Designing an antibody Fv against acyl carrier protein

The surface this antibody covers on acyl carrier protein from Bacillota is mostly helical, with acidic side chains set among exposed hydrophobic ones. The adjoining loops offer backbone groups for hydrogen bonding.

Target sequence: MFEKVCNMLGEQLGIPADSIRAEQEVVKDLGADSLDVVELMMALEDEYGITLPETDVENIKTVQDIVDMMNKLQK

Starting Fv: VH: EVQLVESGGGLVQPGGSLRLSCAASGFSISVSRMHWVRQAPGKGLEWVASINTLDGSTYYADSVKGRFTISADTSKNTAYLQMNSLRAEDTAVYYCARMHTLGPSSGDYWGQGTLVTVSS VL: DIQMTQSPSSLSASVGDRVTITCRASQSLDGVIAWYQQKPGKAPKLLIYSDDNLQSGVPSRFSGSRSGTDFTLTISSLQPEDFATYYCQQRYGGLYTFGQGTKVEIK

The two are predicted to dock like this:
Amino acid sequence: MFEKVCNMLGEQLGIPADSIRAEQEVVKDLGADSLDVVELMMALEDEYGITLPETDVENIKTVQDIVDMMNKLQK
Amino acid sequence: EVQLVESGGGLVQPGGSLRLSCAASGFSISVSRMHWVRQAPGKGLEWVASINTLDGSTYYADSVKGRFTISADTSKNTAYLQMNSLRAEDTAVYYCARMHTLGPSSGDYWGQGTLVTVSS
Amino acid sequence: DIQMTQSPSSLSASVGDRVTITCRASQSLDGVIAWYQQKPGKAPKLLIYSDDNLQSGVPSRFSGSRSGTDFTLTISSLQPEDFATYYCQQRYGGLYTFGQGTKVEIK
């Protein structure tokens, strides 16, 4: 899951996926804006055939938060 | 059938102003990053500006900062580029684009461009 | 503004040739590259995104790679429709930058 999230973040933000660390904040540290976050969440929903609760999405700060949310909701 | 259609180009004197429009169809610009990219005759591509239509954030190349303003009217599904204090070096074909992003609605779409000529 | 440097600025090649175009990014940008093709009088067309991902509908003779700060577009066997100008492009935060272009011409 972590590797997949990093690949998607790297594609969206234009940064190398292998430079991304779990503790980095998606907005503050990686430079994502509000649209980047929305587009990432839509892509995760499509890839895994799930619906992400808006309250869970609003609480995401770090890369690890995304991984934890996806692990909880997957399968 | 996504389409982007630019309009508003033309001949203008140095120091003048023009407003370009980019009418979108086949998708909504309400949650999009819209771009303007220009190309001077016989020259390469130059990115000019972008707007995040979700929160209204805008970004500009240094060459146009303070003179050009990108905006969007989501109710008209149209992005705009207001160009003020025009200079001869602003002469170019101006493309509107929605560049590749992550996700199922992703695609790389460009208009055919509108020519702006800044000449005495 | 930060600029991308492409080399060569132009090249002449024959149909069937392997063609390689290089784009160099500053270490301070530390980003990935997209590649565009543009034919005269037409809008640019995306070929490659995120260094090495082929855009849908683009022939497999196109490929991208990264080595350090050097990014490469390769056309394995040049076809008549590949004579065009090629641009690399990078995103840095909210800013976007194109290379100056490489024109591929018939020898």

HC and LC mark the antibody's heavy and light chains, and numbering is sequential along each chain. All structures and outcomes here come from computation, not from experiment.

At the start, HC R33, N52 and D55 gather around the target stretch from D33 to D36. HC L102 nestles among target M8, E11, Q12, L40 and A43, while LC V32 lies along the target loop from G14 to P16. Each mutant is made from, and compared with, the best design so far, called the parent.

1. HC N52F replaces a CDR-H2 asparagine that hydrogen bonds to target D33 and S34 and rests against L35. Applied to the parent, it is predicted to strongly disfavor binding and is dropped. The mutant cannot be placed reliably on the target, so its contacts are unknown. Presumably a bulky ring that cannot make those hydrogen bonds suits this polar spot poorly.

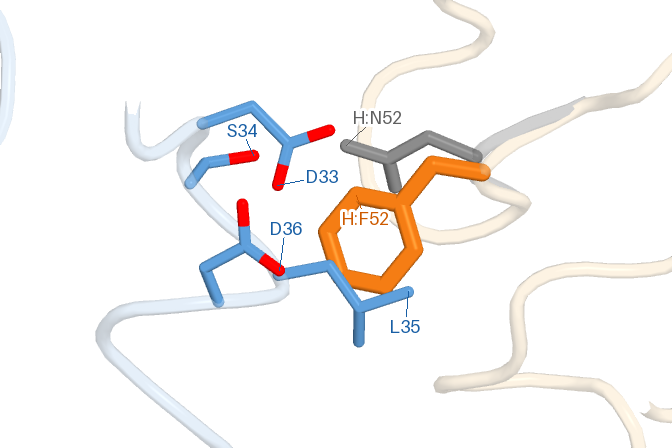
HC N52F is laid onto the parent's pose beside target D33, S34, L35 and D36, with the old side chain gray, the new one orange and target residues blue. Each close-up shows one of several predicted models, with close polar atoms joined by dashes; the description keeps to bonds found in a majority of the models.

2. HC Y59N shortens a CDR-H2 tyrosine that only grazes target D33. The replacement is modelled as roughly binding-neutral, so the parent stays. The asparagine makes no lasting contact, and LC R91 stops leaning on target L13. The tyrosine probably contributes little at this stage.

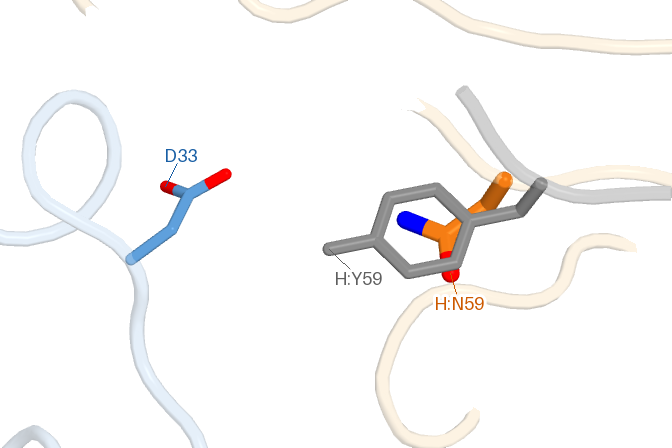
HC Y59N is shown with target D33.

3. LC G94Q adds a side chain in CDR-L3, where glycine has no consistent contact with the target. Predicted affinity turns out higher, and this mutant becomes the parent. The glutamine hydrogen bonds to target D36 and the backbone of target G31, and lies against D33. Its long, neutral amide seems well suited to this acidic patch, outweighing a lost hydrogen bond between HC T101 and target E39.

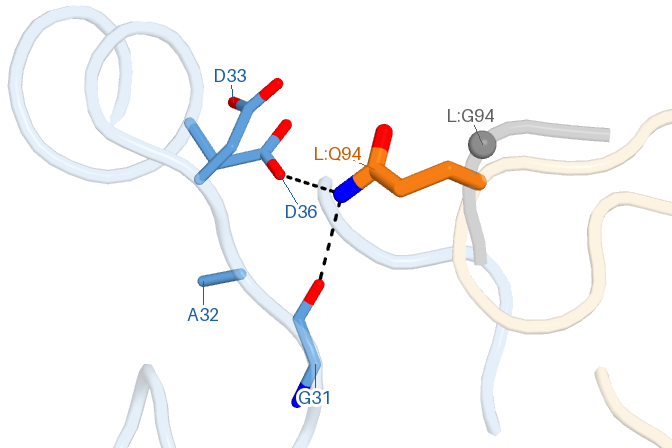
LC G94Q is shown with target G31, A32, D33 and D36.

4. HC V31T swaps a methyl for a hydroxyl in CDR-H1, where valine brushes target L35, V38 and E39. The mutant is expected to rank alongside the parent and is not kept. Threonine brushes only L35. Elsewhere, HC N52 gains contact with target D33 and LC D30 with target P16, while LC V32 loses its backbone hydrogen bond to target G14. These shifts may cancel out.

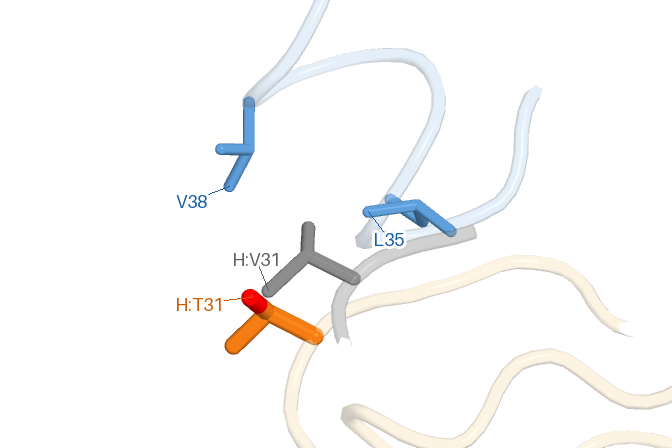
HC V31T is shown with target L35 and V38.

5. LC G31S replaces a CDR-L1 glycine in light contact with target G14, I15 and P16. The computed outcome for target engagement is an improvement, and the serine is carried forward. It touches the same residues just as lightly, although the hydrogen bond from HC T101 to target E39 returns. Local contacts do not explain the gain; serine may steady the loop, since it allows fewer backbone conformations than glycine.

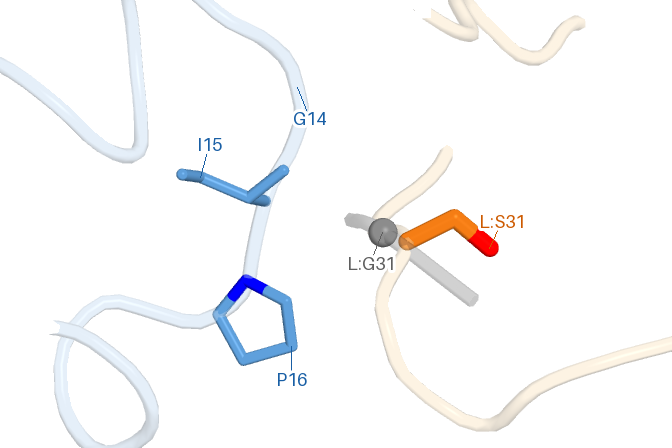
LC G31S is shown with target G14, I15 and P16.

6. HC P104R replaces a CDR-H3 proline that sits against target M42. Applied to the parent, it is predicted to be about neutral for binding, so proline stays. Arginine also sits against M42 and forms no salt bridge. Its aliphatic stem can probably stand in for the proline ring.

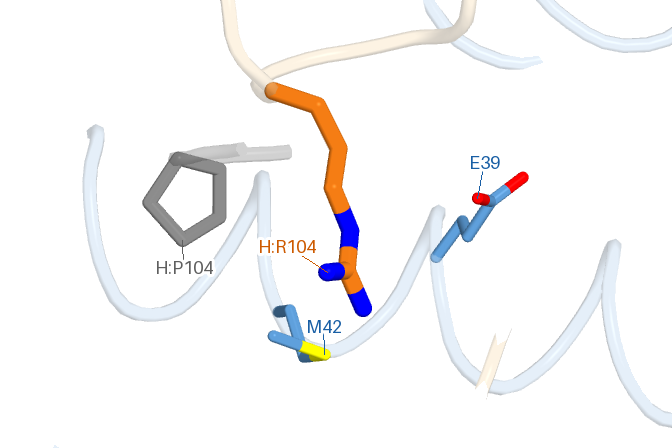
HC P104R is shown with target E39 and M42.

7. HC D55S removes a CDR-H2 carboxylate that hydrogen bonds to target S34. This is a large predicted loss for binding, and aspartate is retained. The new serine only skims S34. Even on an acidic target, a negative side chain can be useful when it faces a hydroxyl, and serine is likely too short, or too weak an acceptor, to substitute.

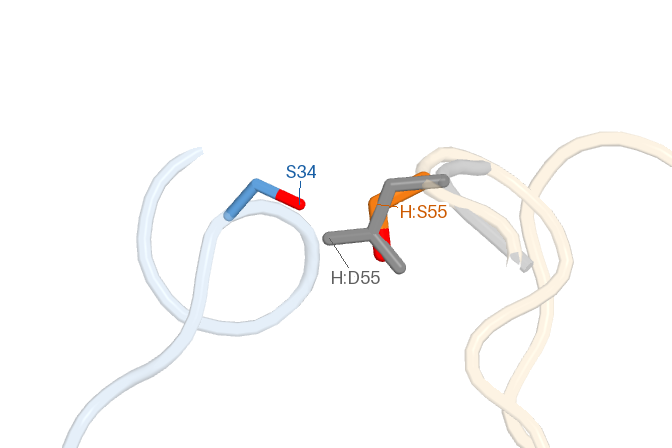
HC D55S is shown with target S34.

8. LC S50R puts a long, positive side chain in CDR-L2, where serine just reaches target E11. Computed affinity turns out much lower, and the replacement is discarded. The arginine does form a salt bridge with E11, and HC P104 gains contact with target D46, so the contacts do not account for the loss. Fitting and desolvating arginine here may cost more than the charge pair repays.

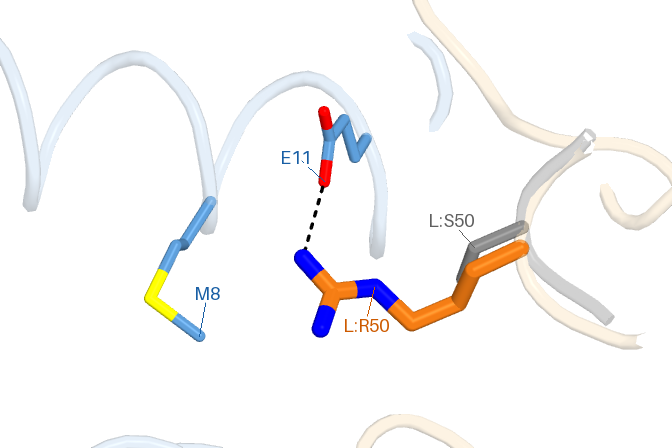
LC S50R is shown with target M8 and E11, with the parent laid onto the mutant's pose.

9. HC G103L and LC G93R arrive together. The CDR-H3 glycine lightly touches target E39 and A43, while the CDR-L3 glycine has no regular partner. The mutant is predicted to rank above the parent, and both replacements are kept. HC L103 fits against target E39, M42 and A43. LC R93 hydrogen bonds to the backbone of target K28 and D29 and rests on target G31. Meanwhile, HC T101 loses its hydrogen bond to target E39, and LC V32 its contact with target I15. Covering nonpolar surface and pairing with backbone carbonyls could both help, but their shares cannot be separated.

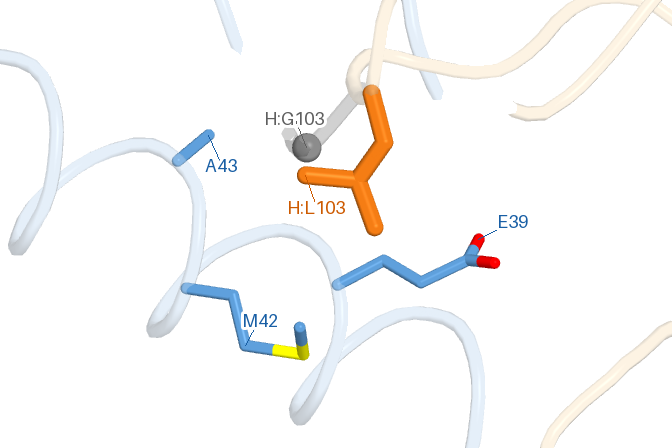
HC G103L is shown with target E39, M42 and A43.

10. HC H100I replaces a CDR-H3 histidine that hydrogen bonds to target E11. The modelled outcome for engagement is a loss, so histidine remains. Isoleucine finds no stable contact with the target. The likely reason is that a hydrocarbon side chain has no donor to offer the carboxylate.

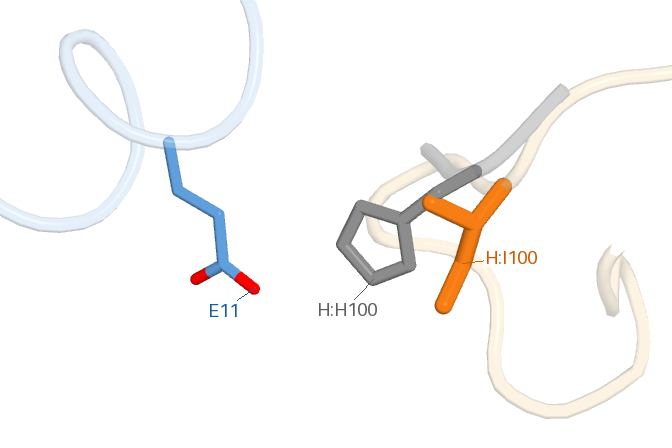
HC H100I is shown with target E11.

11. HC P104R returns, paired with LC L29F in CDR-L1. In the current parent, neither original residue keeps contact with the target. Together they are predicted to strongly disfavor binding, and both are dropped. HC R104 meets target M42 and A43 and forms a salt bridge with D46, while LC F29 stays out of contact. Some packing is gained elsewhere, but HC L54 leaves target V38, and hydrogen bonds from HC H100 to target E11 and from the HC L102 backbone to target Q12 disappear. The loops may have been displaced. Arginine was neutral only in an earlier parent, so phenylalanine cannot be singled out for blame.

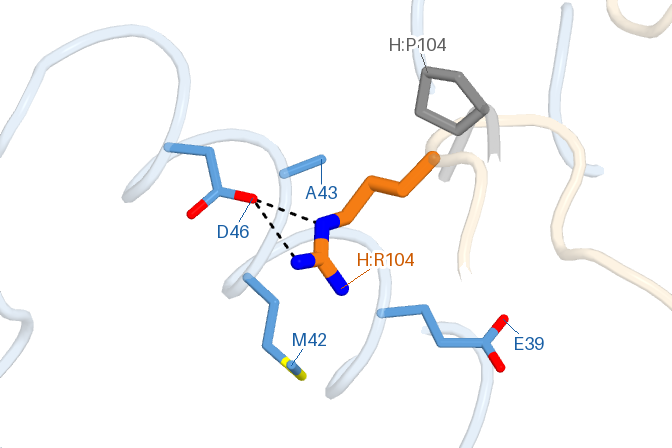
HC P104R is shown with target E39, M42, A43 and D46.

12. HC T101I replaces the CDR-H3 threonine lying against target E39. It is a predicted loss for binding and is not kept. Isoleucine still contacts E39, but HC L103 no longer does, and new contacts from LC D30 to target S19 and LC V32 to target I15 do not compensate. A larger, wholly nonpolar residue may fit poorly beside the glutamate.

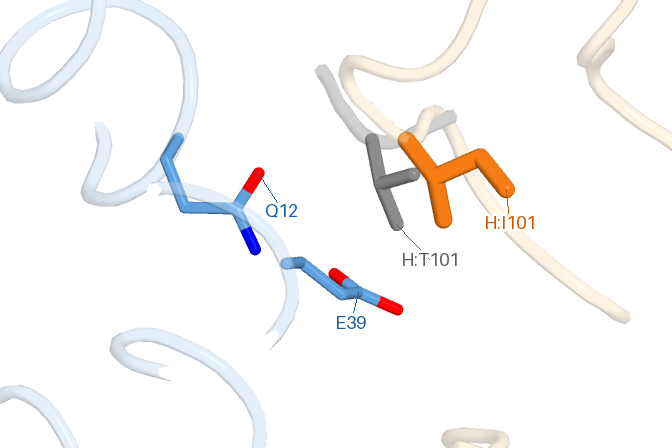
HC T101I is shown with target Q12 and E39.

13. LC S31V comes with LC R91T. The serine grazes target G14, I15 and P16, while the CDR-L3 arginine forms a salt bridge with target D36, hydrogen bonds to the Q12 backbone and leans on L13. Modelled affinity turns out lower, so the parent stands. LC V31 keeps the same faint contacts and LC V32 regains target I15, but LC T91 only brushes target L13 and G14. Losing the arginine's reach and charge is a plausible cause, though neither replacement is tested alone.

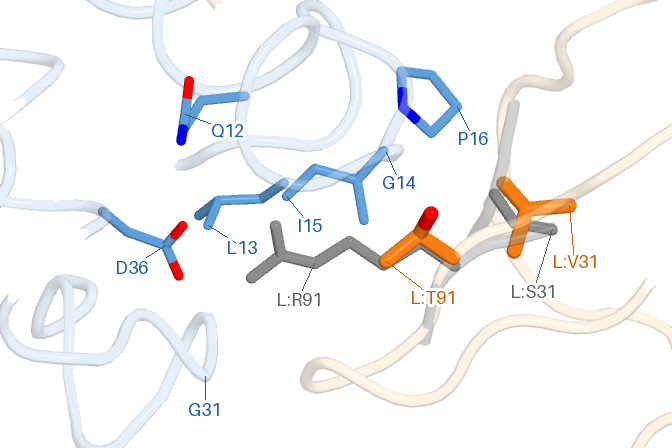
LC R91T and LC S31V are shown with target residues including Q12, L13, G14, P16 and D36.

14. HC S32Y and HC T101S change a CDR-H1 serine that skims target L35 and the threonine against target E39. The mutant is expected to rank below the parent and is set aside. Tyrosine still only skims L35, and the new serine hardly reaches E39. Despite some gains elsewhere, HC H100 loses its hydrogen bond to target E11, HC L102 its packing there, and HC L54 its contact with target V38. A shift in CDR-H3 may be involved, and either replacement could cause it.

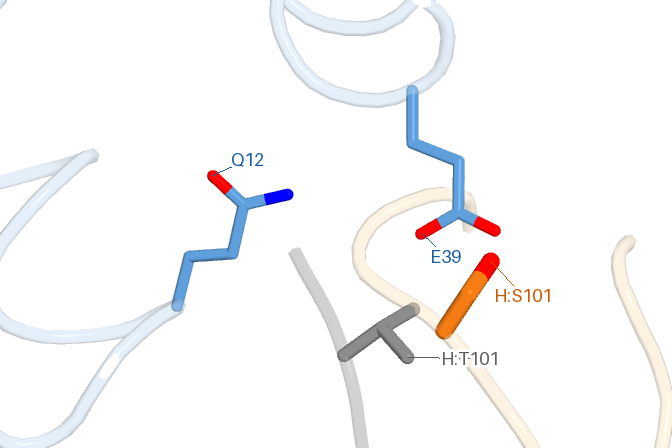
HC T101S is shown with target Q12 and E39.

15. LC L29I exchanges a CDR-L1 leucine, which has no persistent target contact, for its isomer. The computed outcome is essentially no change in engagement, and leucine stays. Isoleucine also remains off the target, and its similar size probably leaves the loop undisturbed.

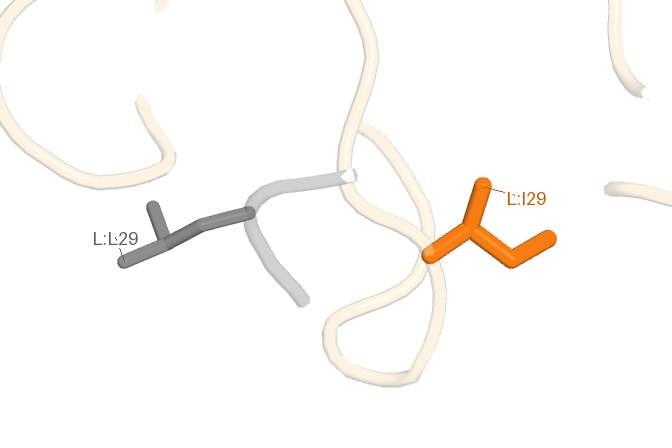
LC L29I is shown with the parent laid onto the mutant's pose and no target residue close enough to draw.

16. HC S105A removes the hydroxyl from a CDR-H3 serine without a settled partner on the target. Applied to the parent, it is predicted to be about binding-neutral and is not adopted. Alanine finds no partner either, although HC H100 adds packing against target E11. The hydroxyl appears dispensable.

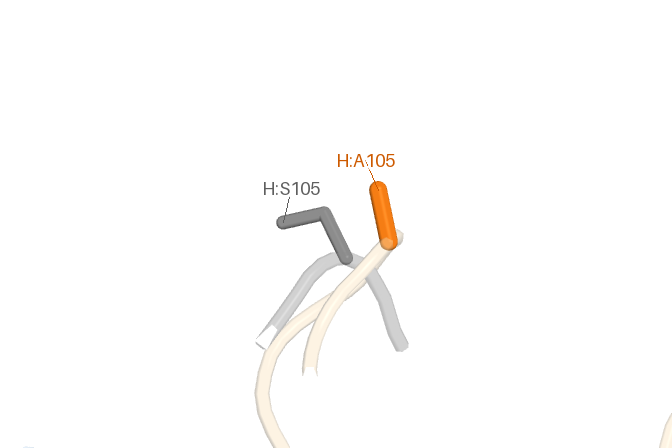
HC S105A is shown with no target residue close enough to draw.

The best design overall is mutant 9, which carries HC G103L together with LC G31S, G93R and G94Q. It is predicted to bind far better than the start, and its interface is modelled with confidence.

Final Fv: VH: EVQLVESGGGLVQPGGSLRLSCAASGFSISVSRMHWVRQAPGKGLEWVASINTLDGSTYYADSVKGRFTISADTSKNTAYLQMNSLRAEDTAVYYCARMHTLLPSSGDYWGQGTLVTVSS VL: DIQMTQSPSSLSASVGDRVTITCRASQSLDSVIAWYQQKPGKAPKLLIYSDDNLQSGVPSRFSGSRSGTDFTLTISSLQPEDFATYYCQQRYRQLYTFGQGTKVEIK

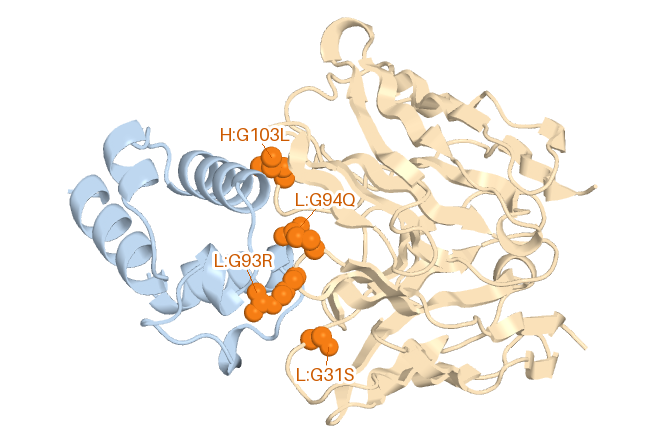
The whole final complex has the target in pale blue, the antibody in pale orange and the side chains that differ from the start as orange spheres.

The predictions favor a polar network around target D33, S34 and D36. It uses positive charge at HC R33 and LC R91, amides at HC N52 and LC Q94, and a carboxylate at HC D55. HC Y59 also hydrogen bonds to target D33 in the final model, although replacing it early on makes little difference. Beyond this network, they favor a hydrogen bonding side chain at HC H100 for target E11, with LC R93 and V32 engaging the target's backbone.

On the helices, the favored design uses leucines: HC L54 against target V38, HC L102 against M8, L40 and A43, and HC L103 against M42 and A43. Beside target E39, HC T101 is preferred to isoleucine. Every retained replacement gives a side chain to a CDR glycine with little or no target contact, which makes such positions worth examining.

The predictions argue against trading polar partners for hydrophobic residues at HC 52 and 100, or shortening HC D55 to serine. They also caution against adding arginine simply because the target is acidic: the mutants with a new salt bridge from LC 50 or HC 104 are both computed to bind far worse. A new contact appears useful only when the surrounding interface can accommodate it.